# Substitutions in a nanobody designed against the toxin RelE

The nanobody covered a surface of the addiction module toxin RelE where the C-terminal helix lies beside the N-terminal strand, a patch of nonpolar side chains bordered by polar and charged ones.

Target sequence: MQVVATRRYDRQARKLLTAEERARAELEIAAAPEAWPVIPGTGGARKARAGRGGRGKSGGARIIYFAMTARGLLILLYAYAKGKKENLSDAEKKELREIVKAIQAQG

Starting nanobody: QVQLAESGGGLVQPGGSLRLSCSASGGFDSIFVMGWYRQAPGKQRELVASILTFSKPVTNYADSVKGRFTISRDNVEKRVYLEMNNLKPEDTAVYYCNAFRPSKEYWGQGTQVTVSS

Folding the sequences together gives this model.
Amino acid sequence: MQVVATRRYDRQARKLLTAEERARAELEIAAAPEAWPVIPGTGGARKARAGRGGRGKSGGARIIYFAMTARGLLILLYAYAKGKKENLSDAEKKELREIVKAIQAQG
Amino acid sequence: QVQLAESGGGLVQPGGSLRLSCSASGGFDSIFVMGWYRQAPGKQRELVASILTFSKPVTNYADSVKGRFTISRDNVEKRVYLEMNNLKPEDTAVYYCNAFRPSKEYWGQGTQVTVSS
Repeated sequence: MQVVATRRYDRQARKLLTAEERARAELEIAAAPEAWPVIPGTGGARKARAGRGGRGKSGGARIIYFAMTARGLLILLYAYAKGKKENLSDAEKKELREIVKAIQAQG
Repeated sequence: QVQLAESGGGLVQPGGSLRLSCSASGGFDSIFVMGWYRQAPGKQRELVASILTFSKPVTNYADSVKGRFTISRDNVEKRVYLEMNNLKPEDTAVYYCNAFRPSKEYWGQGTQVTVSS
């Protein structure tokens, strides 16, 4: 599974996760890319949870990603803290849907 | 608005090479997918090559061009290139630069490539 990330994800994850926590979360997603639920309205993007030691569940992180398992490709799109953000905005969901659509169109 | 301009097309003998270039004005840094499509007379437009600009570039090629064509992106010059080697008559087509940013797709006007003896 080839793992790639958007510049937005890189920026967001740097704020939220240590390098070790990020690497662990990304490996966990790559090992079971279809284990997390699909976000409705996004064309197949999923939301995973990434824990941080010593924080309650409200202090954890959410990782938004798209997996193309037939191509062995995992694309990390967004990261945010659960307590700081409950859901993606309508604008963010629309952007995500267009990104997913463009990626799928490329094969 | 992003405007795309292609260059580098022309007439070449079979087995020859060409390098297509696509410049993008306005918003190049926000483009995350760029590619080349081609359309031969009487056929539908088909994808030739694409490049997704994530933490590592992700390229994709039509089977008919794999091993002969190479797509690349130059973020300093704000250009995408298509290196075409070992050209064949069936590569004859109008080649279009394509770019995608969230919620918007852009096309160039096309450049003619003719492979003929």

Numbering is sequential along each chain and follows no antibody scheme. Initially, CDR2 lay along target strand residues V4 and A5 and reached L73 and I75, while all three CDRs touched the target helix between E95 and Q106. All structures were computer models, and effects on binding were predicted from them, not measured.

## 1. V33D

V33D in CDR1 gave a predicted loss against the starting design. Valine had rested against target Q106, and the aspartate variant could not be placed reliably. A carboxylate is costly to remove from water and probably did not suit this close approach to the helix.

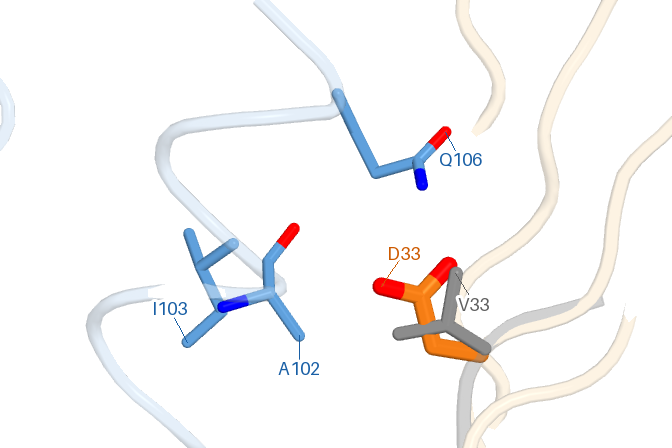
V33D laid onto the earlier pose, with the old side chain gray, the new one orange and target A102, I103 and Q106 blue. These views use one predicted model apiece and draw its polar contacts as dashes; only those that persist from model to model count as bonds in the text.

## 2. F54Y

The calculation disfavored F54Y in CDR2. Phenylalanine had nestled among target V4, A5, T6, I75 and I103, between the strands and the helix. No dependable pose emerged with tyrosine, whose hydroxyl may have lacked room or a hydrogen-bond partner in this mostly nonpolar site.

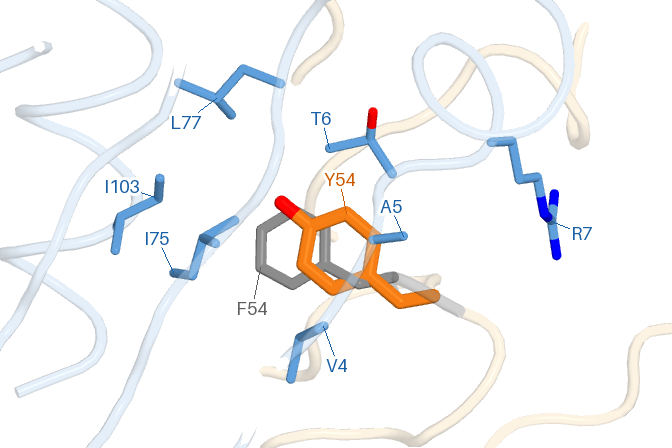
F54Y with target V4, A5, T6, I75 and I103.

## 3. P102L

Predicted affinity was lower with P102L in CDR3. Proline had contacted target helix residues E95 and I99, whereas the leucine variant's placement was uncertain. Leucine is also nonpolar, so the cause may have been its greater bulk or the loss of proline's restraint on the loop.

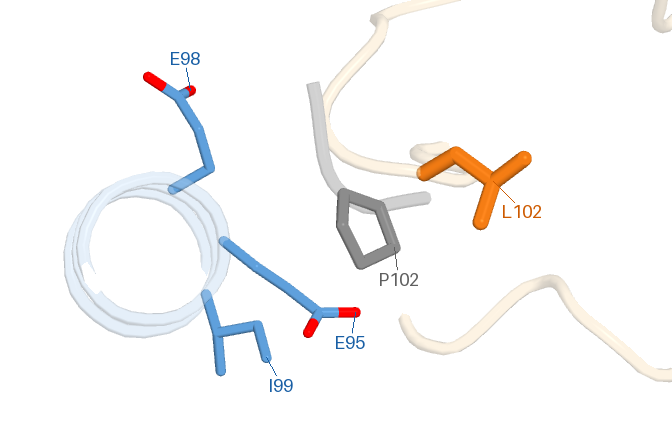
P102L laid onto the earlier pose, beside target E95, E98 and I99.

## 4. S103N

S103N in CDR3 was predicted to be deleterious, leaving the starting design as the running best. Serine had only grazed target E98, and the variant yielded no trustworthy pose. So marginal a contact did not explain the loss.

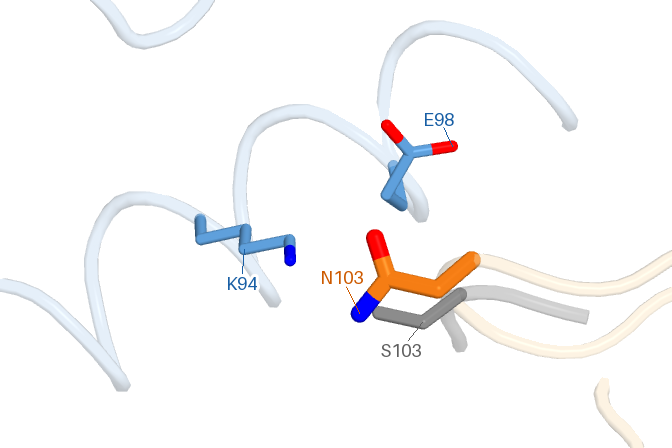
S103N laid onto the earlier pose, near target K94 and E98.

## 5. S55N

S55N in CDR2 produced a predicted gain and became the running best. Like serine, asparagine lay against target A5, paired with it backbone to backbone and made a further hydrogen bond to its main chain. The amide may have fitted the strand better, but the unchanged contacts left the reason open.

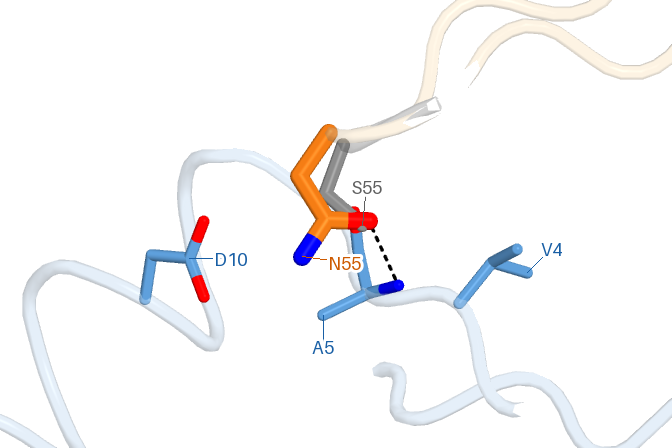
S55N with target V4, A5 and D10.

## 6. L52H

Added to the S55N design, L52H in CDR2 was disfavored by the calculation. Leucine had covered target I103 and Q106 near the end of the helix, and the histidine complex could not be modelled with confidence. A flat, polar imidazole was probably a poor partner for the hydrocarbon side chain of I103.

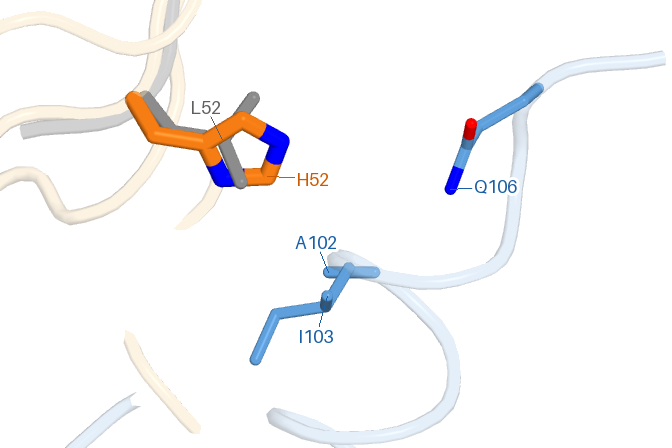
L52H with target A102, I103 and Q106.

## 7. F54Y

F54Y, now tried alongside N55, gave a large predicted loss. In the running best, phenylalanine contacted target V4, A5, T6 and I75, and tyrosine again left the binding arrangement unresolved. Losses in both backgrounds strengthened the inference that this site could not readily accommodate a hydroxyl on the ring.

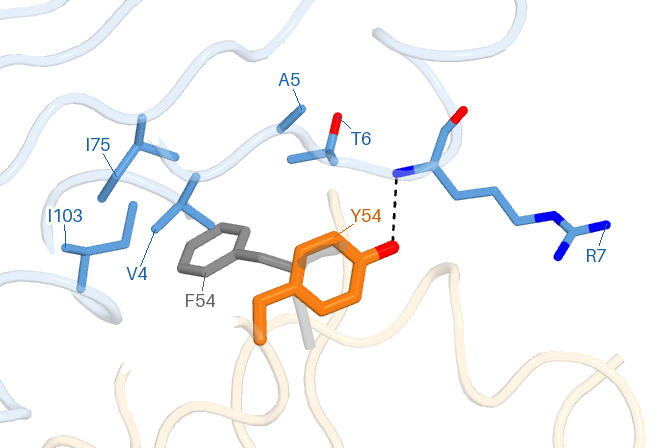
F54Y with target V4, A5, T6, R7 and I75.

## 8. F32E

Predicted affinity was far lower with F32E in CDR1. Phenylalanine had lain across target I99 and I103, one turn apart on the helix. The variant had no reliable pose, plausibly because two isoleucines offer nothing to offset the cost of burying a charge.

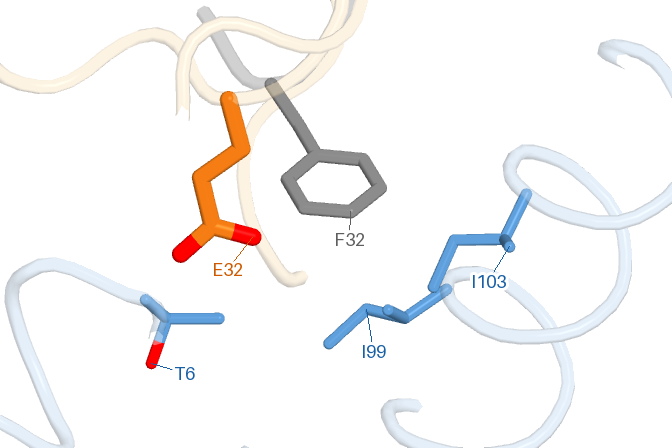
F32E with target T6, I99 and I103.

## 9. F100L

F100L in CDR3 was predicted to be deleterious, so the S55N design remained the running best. The ring had leaned on target E98 and A102, while the leucine variant's contacts could not be established. A broad aromatic face may have covered the surface around the small alanine better than a branched chain could.

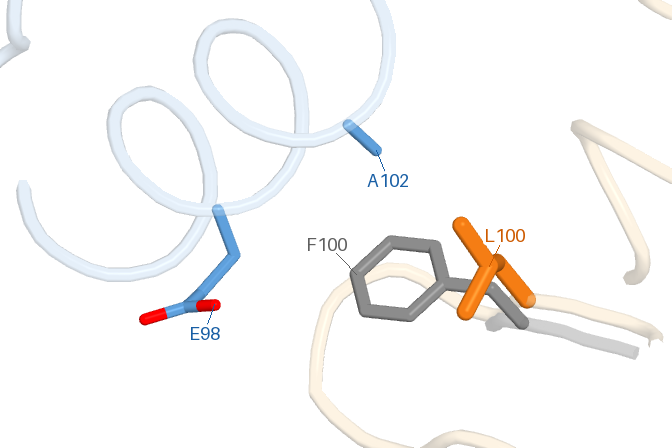
F100L with target E98 and A102.

## 10. F32L

The calculation favored F32L, which was carried forward with S55N. Leucine kept the contacts with target I99 and I103. Elsewhere, binder F100 reached target I99, binder S103 settled against target E98, and binder R73 no longer sat near the like-charged target R7.

Together with F32E, this suggested that the position needed nonpolar character but no ring, and that a smaller side chain let the nanobody seat better on the helix.

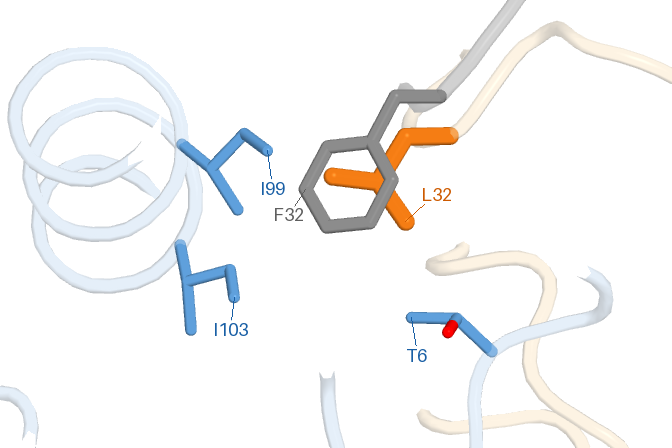
F32L with target T6, I99 and I103.

## 11. T53N

T53N in CDR2 was predicted to be beneficial and joined the running best. Threonine had made no consistent target contact, whereas asparagine formed a hydrogen bond with target R7, probably helped by its longer reach and an amide oxygen suited to arginine. Binder V58 also gained contact with target V4, although binder F100 lost its contact with target I99.

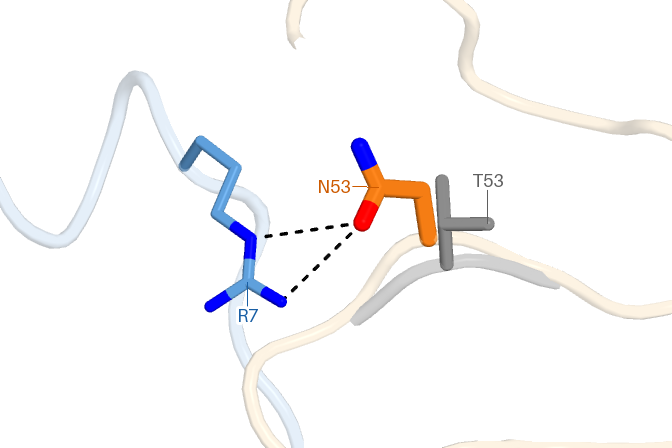
T53N with target R7.

## 12. V33I

Predicted affinity was higher with V33I, making F32L/V33I/T53N/S55N the running best. Isoleucine retained valine's contact with target Q106 and also reached A102, one helical turn away. The extra carbon probably extended the nonpolar packing, consistent with the loss when aspartate occupied this position.

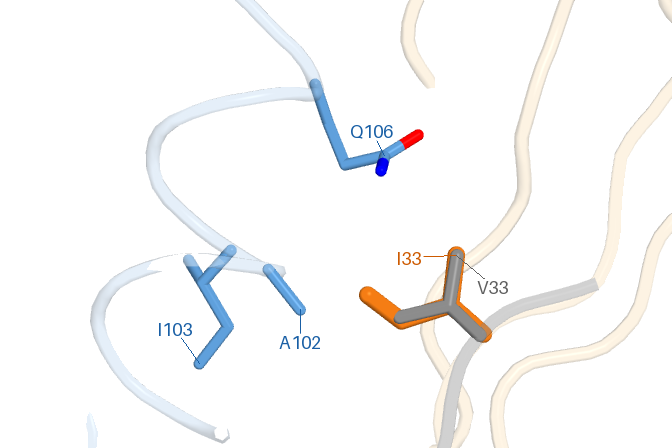
V33I with target A102, I103 and Q106.

## 13. F54L

F54L was predicted to be neutral and was not retained. Leucine still touched target V4, A5 and T6, but the I75 contact and a backbone hydrogen bond to target R7 were lost. Meanwhile, binder D29 formed a salt bridge with R7, and binder N55 and K56 met target V4. These additions may have compensated for the smaller side chain, which, unlike tyrosine, kept the site nonpolar.

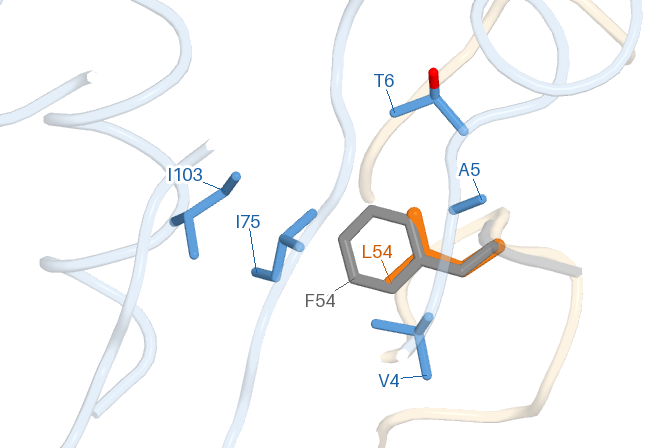
F54L with target V4, A5, T6, I75 and I103.

## 14. K56R

K56R in CDR2 left predicted affinity essentially unchanged, and lysine was kept. Lysine had brushed target Q2, V3 and V4, and arginine made similarly faint contact with Q2 and V4. A hydrogen bond appeared between binder S103 and target E98 without evident benefit. Either basic side chain seemed acceptable at this edge of the interface.

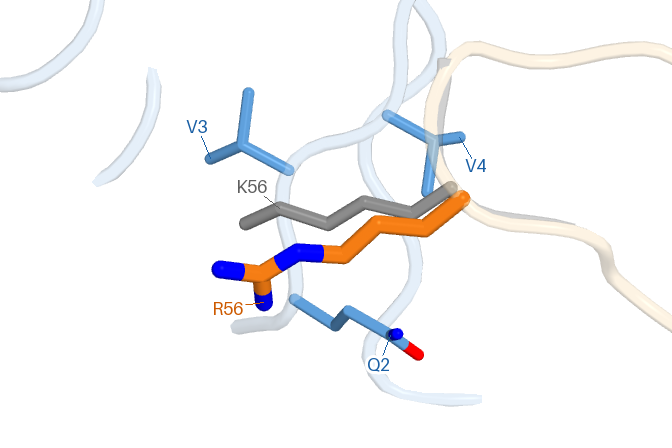
K56R with target Q2, V3 and V4.

## 15. P102V

A predicted loss followed P102V, and proline stayed. Valine touched target E95 in place of I99, and binder F54 lost its backbone hydrogen bond to target R7. With both leucine and valine disfavored, proline probably contributed a shape or loop geometry that nonpolar character alone could not supply.

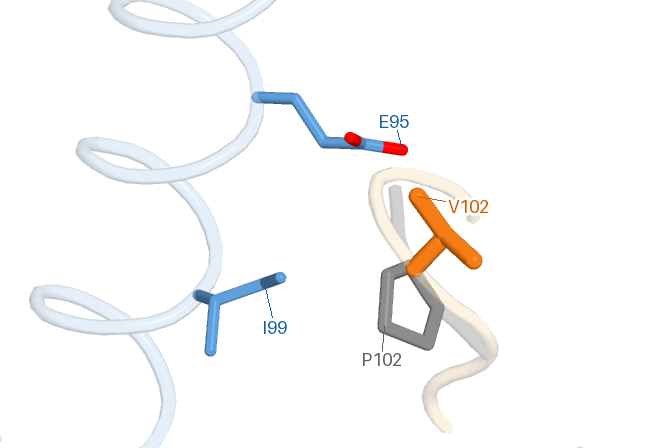
P102V with target E95 and I99.

## 16. L52M

The calculation was indifferent to L52M, which was not adopted. Methionine preserved leucine's contacts with target I103 and Q106, although binder L32 lost touch with I103. The contrast with histidine suggested that the position accepted different shapes as long as the side chain stayed nonpolar and adaptable.

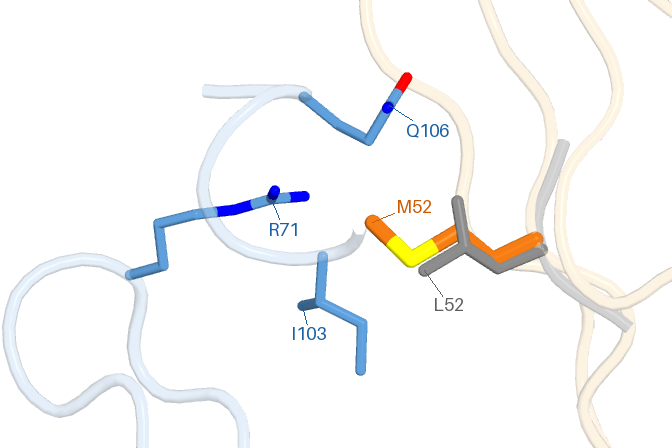
L52M with target R71, I103 and Q106.

## 17. E105N

E105N in CDR3 was predicted to be neutral, and the running best stood. Neither glutamate nor asparagine made a persistent contact with the target, so the charge was probably too far from the interface to matter.

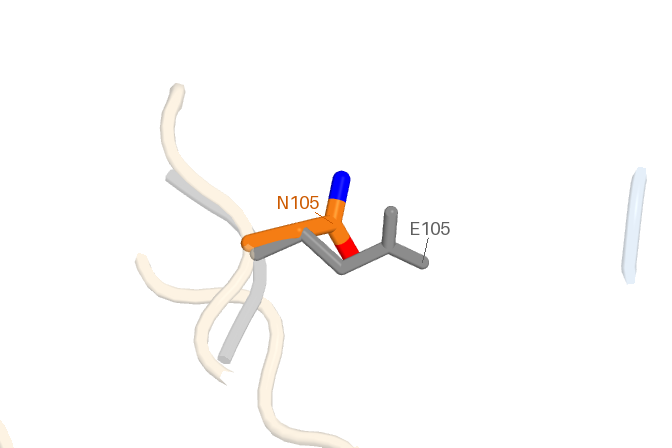
E105N, with no target residue near enough to be drawn.

## 18. N55R

N55R gave a predicted loss and was set aside. Asparagine's hydrogen bonds to the backbone of target A5 disappeared, and arginine only skimmed target A5, R7 and D10. Binder F54 also lost its backbone hydrogen bond to R7. The long, positive side chain, close to a target arginine, probably disturbed the strand pairing that both serine and asparagine had supported.

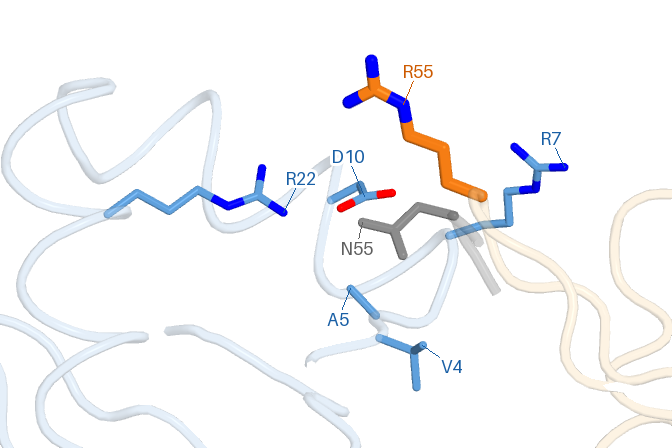
N55R with target V4, A5, R7, D10 and R22.

## The resulting design and the target's preferences

The best design overall was F32L/V33I/T53N/S55N, reached in trial 12. Its interface was modelled with confidence, and it showed a large predicted gain over the start.

Final nanobody: QVQLAESGGGLVQPGGSLRLSCSASGGFDSILIMGWYRQAPGKQRELVASILNFNKPVTNYADSVKGRFTISRDNVEKRVYLEMNNLKPEDTAVYYCNAFRPSKEYWGQGTQVTVSS

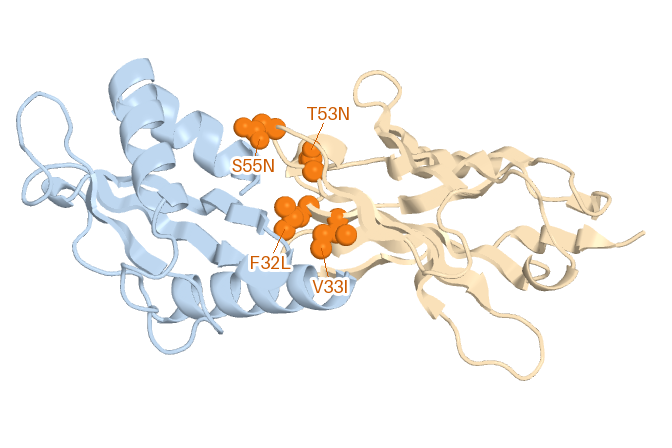
The final complex, with the target pale blue, the binder pale orange and side chains that differ from the start as orange spheres.

Along the target helix, the predictions favored nonpolar cover for I99, A102 and I103, extending to Q106. On the binder, this meant leucine over phenylalanine at 32, isoleucine over valine at 33, leucine or methionine at 52, phenylalanine at 100 and proline at 102, with a small serine at 103 beside target E98. Binder S50 and N60 formed hydrogen bonds with target Q106 and R71, respectively, and binder V58 touched target L73, but these positions were not varied.

Along the target's N-terminal strand and the adjoining loop, the predictions favored a nonpolar side chain, phenylalanine or leucine, at binder position 54 between two short polar ones: N53 to bond with target R7, and N55 to bond with the backbone of target A5. Peripheral binder positions 56 and 105 tolerated the substitutions tried. The changes that the predictions argued against were acidic residues at 32 or 33, histidine at 52, tyrosine at 54, arginine at 55, leucine at 100, leucine or valine at 102 and asparagine at 103. The largest predicted losses came from placing a charge or a hydroxyl against the target's nonpolar patch.